Target, a DUF3368 domain-containing protein from uncultured Methanobrevibacter sp.: MKLMDTSSLILFFEHIPEYEFIITFSETGEIMVITPQVEEEYYIKSDPSKFNENYNLEKIINNEIIIKKDSKINSLFENRYFFLGKGEKSIMSLALKYKEQSLDYYCVLDDKDARKIAFKLGLNVKGSIGLLLILKEKGLIEKPKELIEKIRQSEFRISDKILEEFNA

Starting binder, a 120-residue nanobody: QVQLQESGGGLVQAGGSLRLSCAASGSSIDDWLGDWDRQAPGKQRELVATILSSGSTKYADSVKGRFTISRDNAKNTVYLQMNSLKPEDTAVYYCNASDDLEFDEVLDYWGQGTQVTVSS

A model of the two together, with the target as the first chain:
Amino acid sequence: MKLMDTSSLILFFEHIPEYEFIITFSETGEIMVITPQVEEEYYIKSDPSKFNENYNLEKIINNEIIIKKDSKINSLFENRYFFLGKGEKSIMSLALKYKEQSLDYYCVLDDKDARKIAFKLGLNVKGSIGLLLILKEKGLIEKPKELIEKIRQSEFRISDKILEEFNA
Amino acid sequence: QVQLQESGGGLVQAGGSLRLSCAASGSSIDDWLGDWDRQAPGKQRELVATILSSGSTKYADSVKGRFTISRDNAKNTVYLQMNSLKPEDTAVYYCNASDDLEFDEVLDYWGQGTQVTVSS
């Protein structure tokens, strides 16, 4: 399961919507999950003028391509890590539950501090570009150099190390 | 290899002040996540203050308004300014610094701790 954060949704629906990668990723058999907190945050931060009428979060949830799951916020995020965003707390709380149940999961996180905290908690973490690398390795990205260059020119930050790995 | 060296602990009277330093060597910690934790005898380790990669700071309720975390990039050092100290602030204080190397790798370093004792 991939536990998707708001930054991933904005990347896939707003920065690179024409590729419809959420659909492609679902077709590989991957299960994508969001929390109600991530859904709420997405609609606060998103730009509706960039939505594709047939490819947007509402349609993707209604078609069960992304699954909504709620979870009680772990006490770690009320006490030690109280400063994380609500979406991040909800994702990591769900991930801690799945880890305790020995279920397969990854937190999809792009914020540097959230990623560091998730690693310190022993959670499995990937970035949004890490999901694209999975598709690239499967041969499901036609023009990977054009894609990564478009992302690099957006508000989405990419390190030189990630760019180099993607273009290899 | 990054090493963190804490200093500035000691014995102080209630109401006094101390400044803890956490000097890093081996790498810049400019945009790292920086934490100060403390552990009193027989108690669990608790977060005191955090400085985020952005430079934004966060504090435990028990120290808000009395403690200030900061980072000096020129000295590669994280500080904890502790004012209006109380006997309940007596603990070993630990510095932590973490960075994300990407590709599922994180660096996480701890100092050895420095004792702070606040006498009544």

The site centred on a largely basic target helix bearing K112, D113, R115, K116, I117, F119 and K120. Target R80, F82 and F83 formed a second patch, and S159, K161, I162 and E165 met the nanobody's CDR3. Numbering runs sequentially along each chain and follows no antibody scheme. All structures and outcomes were computed, and none was tested experimentally.

## Variant 1

With L52A/V106A introduced, predicted affinity fell below that of the starting design, the first reference. In CDR2, L52 had rested against target F83 and D113, whereas A52 only grazed D113. CDR3 position 106 still met target F119, so the lost packing at 52 seemed the likelier cause.

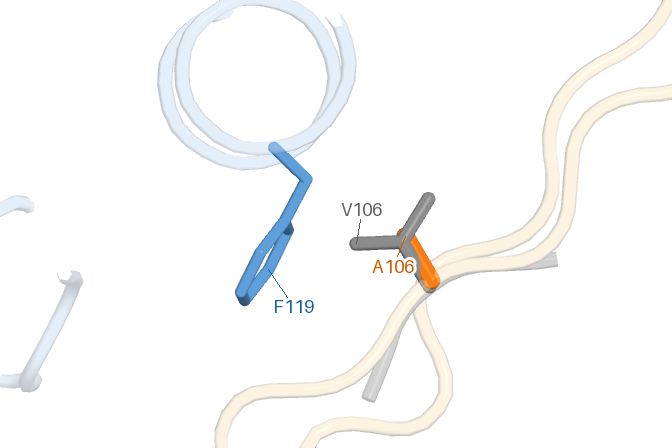
V106A beside target F119, with the old side chain in gray, the new in orange and the target in blue. Each close-up shows one of several predicted models, with close polar atoms joined by dashes; the text goes by what most predictions agree on, which may be fewer bonds.

## Variant 2

Recognition of the target was predicted to deteriorate with L52I/S98A/D100I. In CDR3, the replacements removed the S98 hydroxyl bonded to target K120 and the D100 charge paired with target R115. The binder could not be placed reliably, leaving the new contacts unknown.

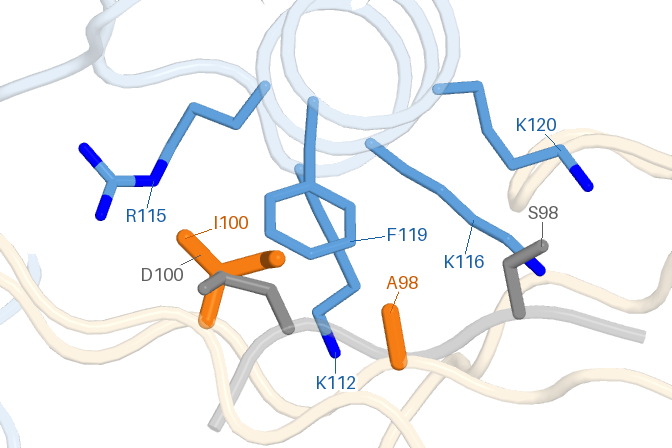
D100I and S98A near target R115, K116 and K120.

## Variant 3

In the case of L33T/L52I, computed affinity decreased sharply. CDR1 L33 had lain against target K116, and L52 against target F83 and D113. No dependable binding mode emerged, although one or both β-branched side chains may have fitted less well than leucine.

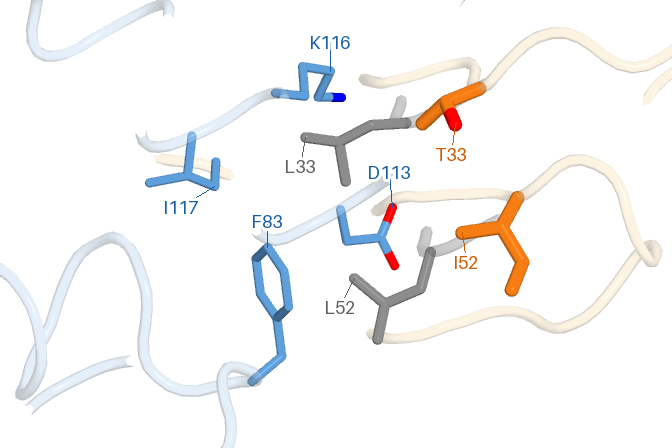
L33T and L52I with target F83, D113, K116 and I117.

## Variant 4

The prediction marked N96K/L101V as probably a much worse binder. In CDR3, N96 had hydrogen-bonded to target K120, and the L101 backbone to target K161. The new geometry was uncertain, but a lysine beside K120 could have been repelled.

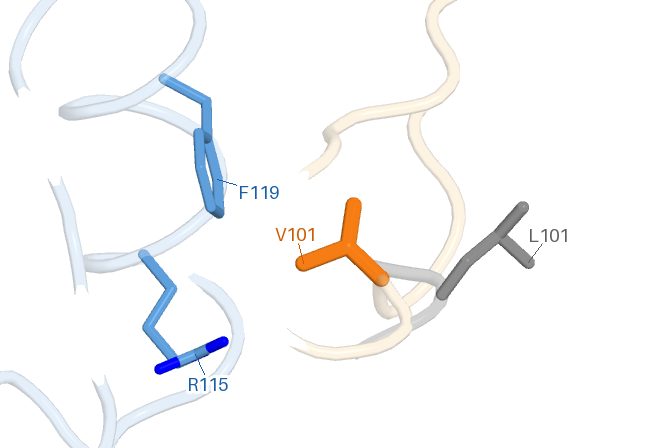
L101V near target R115 and F119.

## Variant 5

With T50K/D99L in place, modelled affinity fell steeply. CDR2 T50 had contacted target F83, while CDR3 D99 scarcely reached target K116. A long, charged lysine may have suited the aromatic patch poorly, though no reliable complex supported this inference.

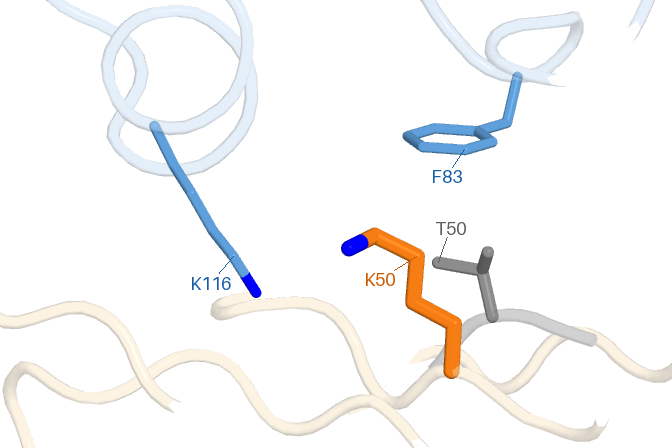
T50K with target F83 and K116.

## Variant 6

Recognition was predicted to continue essentially unaltered with D99G/E102G/F103D, and the reference was kept. E102 had hydrogen-bonded to target S159, and F103 had covered target K161, I162 and E165. Now the G102 backbone bonded to target R115, while D103 bonded to the target G127 backbone and still touched I162. At target K161, a salt bridge from binder E105 replaced the L101 hydrogen bond. Gains and losses apparently balanced.

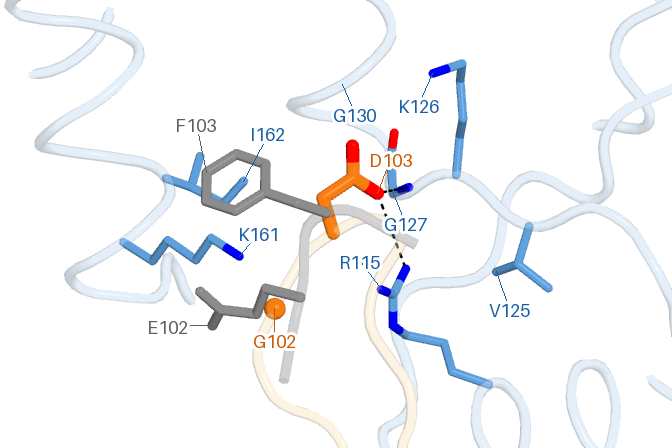
F103D and E102G among target R115, G127, K161 and I162.

## Variant 7

For D31N/E105M, expected affinity decreased. CDR1 D31 had formed a salt bridge with target K112, which neutral asparagine could not retain, while E105 had only brushed target F119. The lost pairing was a plausible cause, although the binder's placement was uncertain.

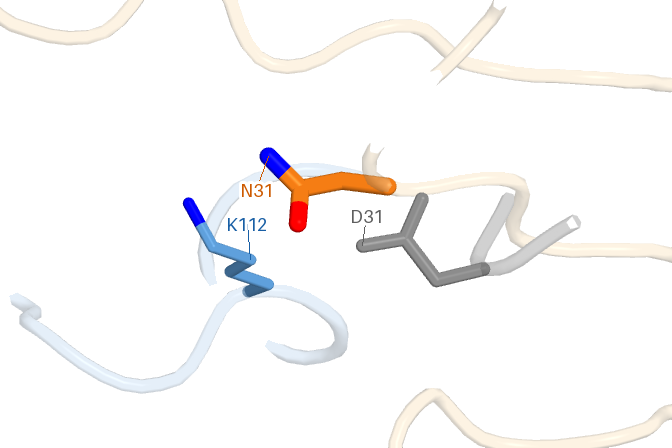
D31N beside target K112.

## Variant 8

D35T/L52N/N96L was predicted to be a far poorer binder. The replacements removed two polar partners of target K120, D35 and N96, and made a hydrophobic contact with target F83 polar. Any of these could have mattered, and no trustworthy arrangement was obtained.

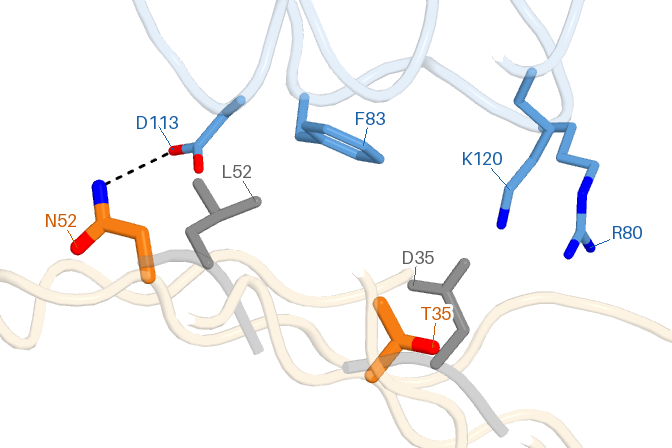
L52N and D35T with target R80, F83, D113 and K120.

## Variant 9

With K58Y/D99G/D100L introduced, predicted affinity rose, and this variant became the reference. In CDR2, Y58 reached target F82 as well as F83, plausibly because a ring suited the aromatic pair. G99, like D99, hardly met the target. L100 kept contact with target K116, while the salt bridge to target R115 passed from D100 to binder D104. Binder D35, L101 and E102 lost polar links to target K120, K161 and S159, respectively. No replacement could be credited alone.

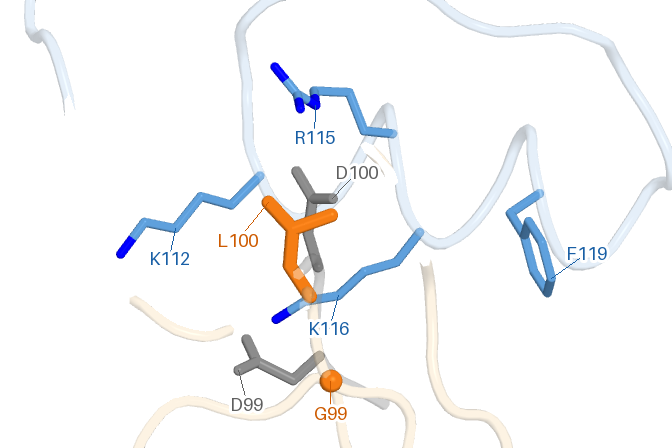
D100L and D99G near target K112, R115, K116 and F119.

## Variant 10

Modelled recognition deteriorated markedly with Y58F/D108Q. F58 retained contact with target F82 and F83. In CDR3, Q108 touched target F119 and K120 but lacked the salt bridge D108 had made to K120. That loss seemed the likelier cause, even though binder D35 switched from target R80 to K120.

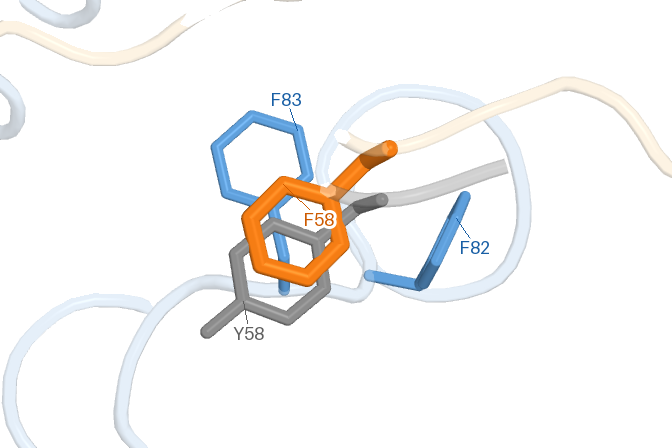
Y58F beside target F82 and F83.

## Variant 11

In the case of L100R/F103L, predicted affinity decreased greatly. L100 had leaned on target K116, but R100 found no stable partner, perhaps because the basic helix repelled it. L103 kept the contact F103 had made with target E165 but lost that with K161.

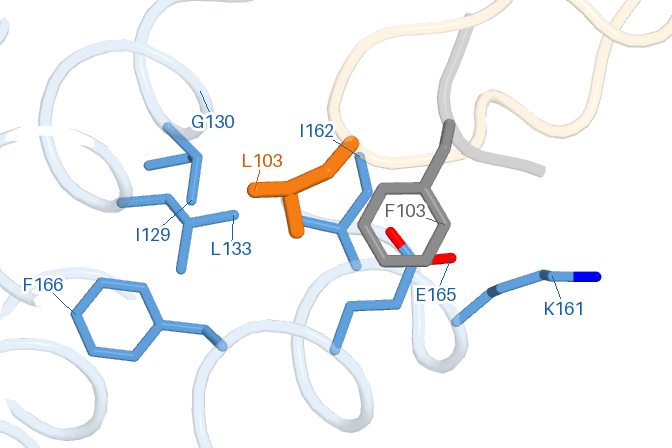
F103L among target L133, K161, I162 and E165.

## Variant 12

L33E/F103H/V106M was modelled as probably a worse binder. E33 formed a salt bridge with target K116, but gave up leucine's contact with I117 and approached the like-charged D113, which may have outweighed the gain. H103 lost most of the phenylalanine's packing, and M106 met target F119 and K120 where valine had met K116 and F119.

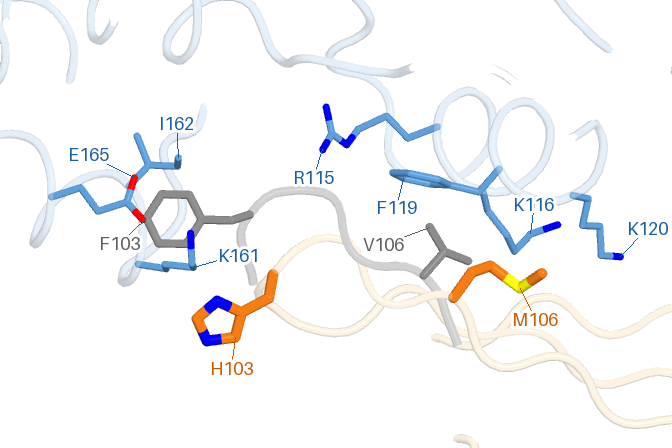
V106M and F103H with target F119, K120, K161 and E165.

## Variant 13

Once D104G/D108Y was introduced, computed affinity fell sharply. The two aspartates had paired with target R115 and K120, respectively. No credible complex was found, consistent with a need for some acidic partners along this helix.

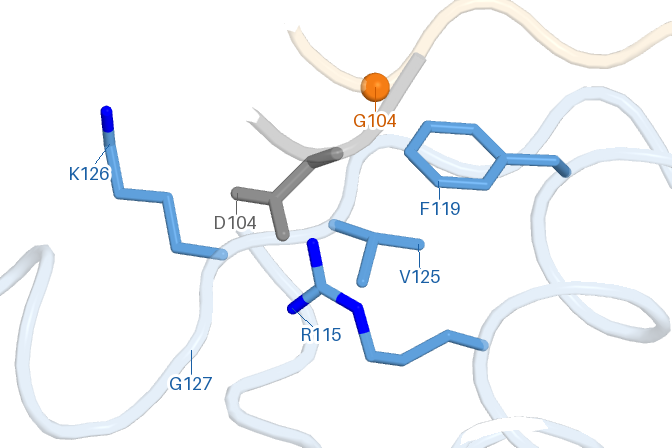
D104G near target R115, F119 and K126.

## Variant 14

Recognition was expected to deteriorate severely with D31Y/L33F/E102W. D31 and L33 had together engaged target K112, K116 and I117, but neither aromatic replacement held a contact, suggesting a poor fit for rings there. W102 touched target K161, as glutamate had. The salt bridges of binder D104 and D108 also disappeared.

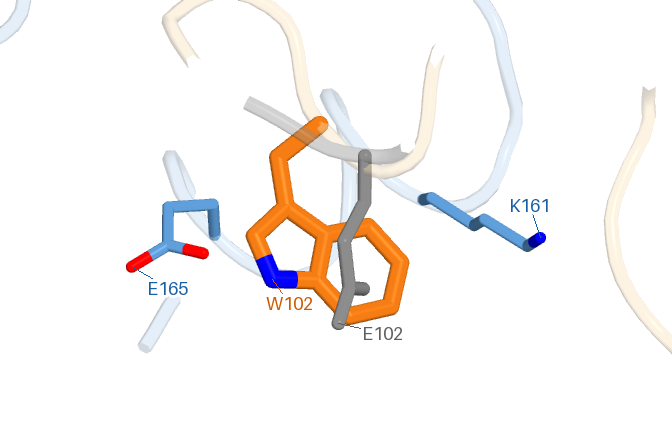
E102W beside target K161 and E165.

## Variant 15

For G34L/S98L, predicted affinity increased, and both replacements entered the reference. S98 had touched target K116 and hydrogen-bonded to K120. L98 lay against both lysines and I117, probably using the hydrocarbon stems of the lysines as a nonpolar surface. Binder N96 lost its bond to K120. Position 34 made no lasting contact before or after, though an indirect contribution remained possible.

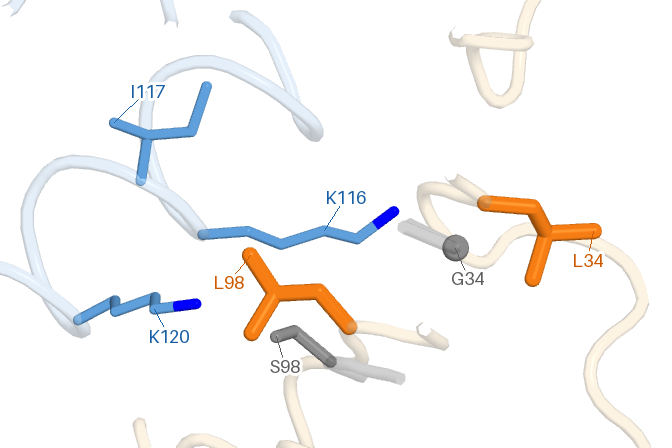
S98L and G34L with target K116, I117 and K120.

## Variant 16

The prediction classed W32L/L33W as probably a much weaker binder. L32 lost tryptophan's marginal contact with target K116. In the reference, L33 sat against target F83, D113 and I117, whereas W33 lay on K112 and K116, perhaps too large for the original space.

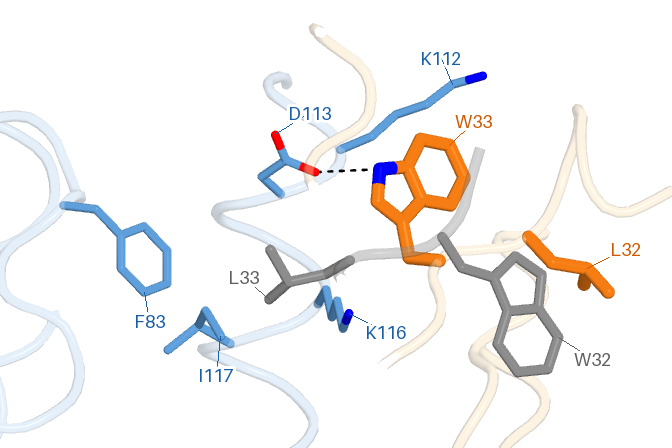
L33W and W32L among target F83, K112, D113, K116 and I117.

## Variant 17

With D31G/G99L in place, modelled affinity dropped substantially. G31 preserved the backbone hydrogen bond to target K116 but not the salt bridge to K112. Position 99 still only skimmed K116, so its contacts revealed no cost of leucine.

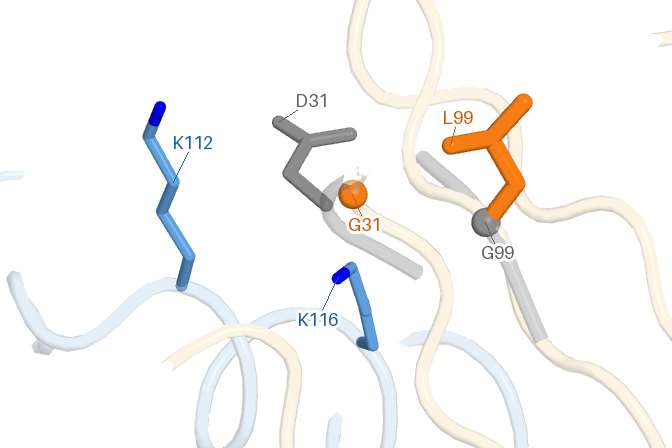
D31G and G99L near target K112 and K116.

## Variant 18

Recognition was predicted to improve with L33I/E102G, which became the reference. I33 kept contact with target D113 and I117 and exchanged F83 for K116. G102 gave up contact with target K161, while binder F103 gained packing against target I162 and a backbone hydrogen bond to R115, which lost its salt bridge with binder D104. Glycine may have let CDR3 settle differently, but the two effects were not separated.

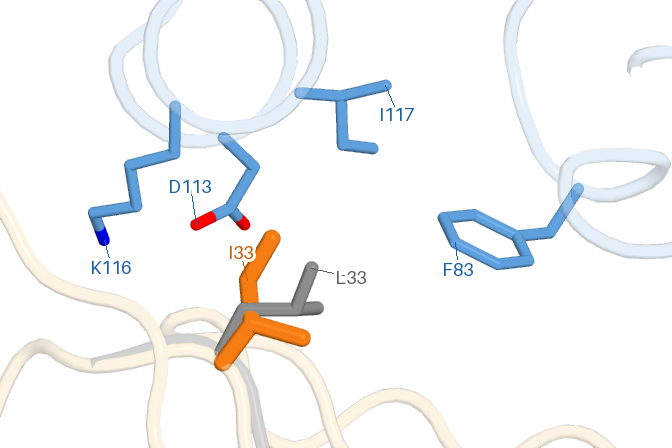
L33I with target F83, D113, K116 and I117.

## Final design and target preferences

The best design carried L33I/G34L/K58Y/S98L/D99G/D100L/E102G and was predicted to bind far better than the start.

Final sequence: QVQLQESGGGLVQAGGSLRLSCAASGSSIDDWILDWDRQAPGKQRELVATILSSGSTYYADSVKGRFTISRDNAKNTVYLQMNSLKPEDTAVYYCNALGLLGFDEVLDYWGQGTQVTVSS

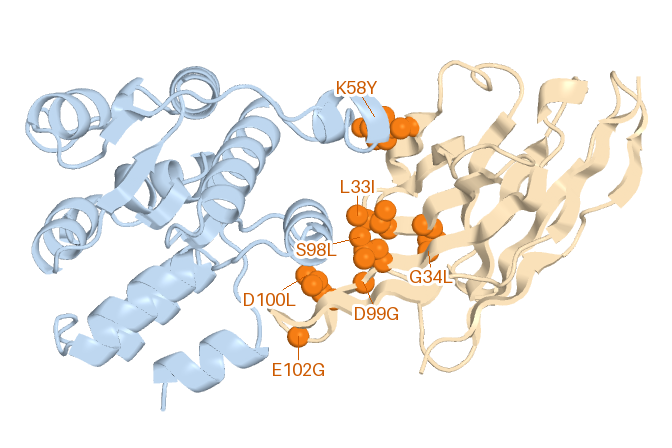
The final complex, with the target pale blue, the binder pale orange and side chains that differ from the start as orange spheres.

The predictions favored aliphatic side chains at binder positions 33, 98 and 100, covering target K116, I117 and F119, flanked by aspartates at 31 and 108 for target K112 and K120. Target F83 was met by binder T50, L52 and an aromatic Y58 that also reached F82. Binder D35 and D37 paired with target R80, and S53 hydrogen-bonded to target D113, although D37 and S53 were never varied. Glycine was accommodated at binder positions 99 and 102.

The predictions disfavored variants that removed the binder's charge at 31 or 108, replaced L52, placed polar or aromatic residues at 33, put leucine at 99, or added positive charge at 50, 96 or 100. Because every variant combined replacements, these preferences remained inferences.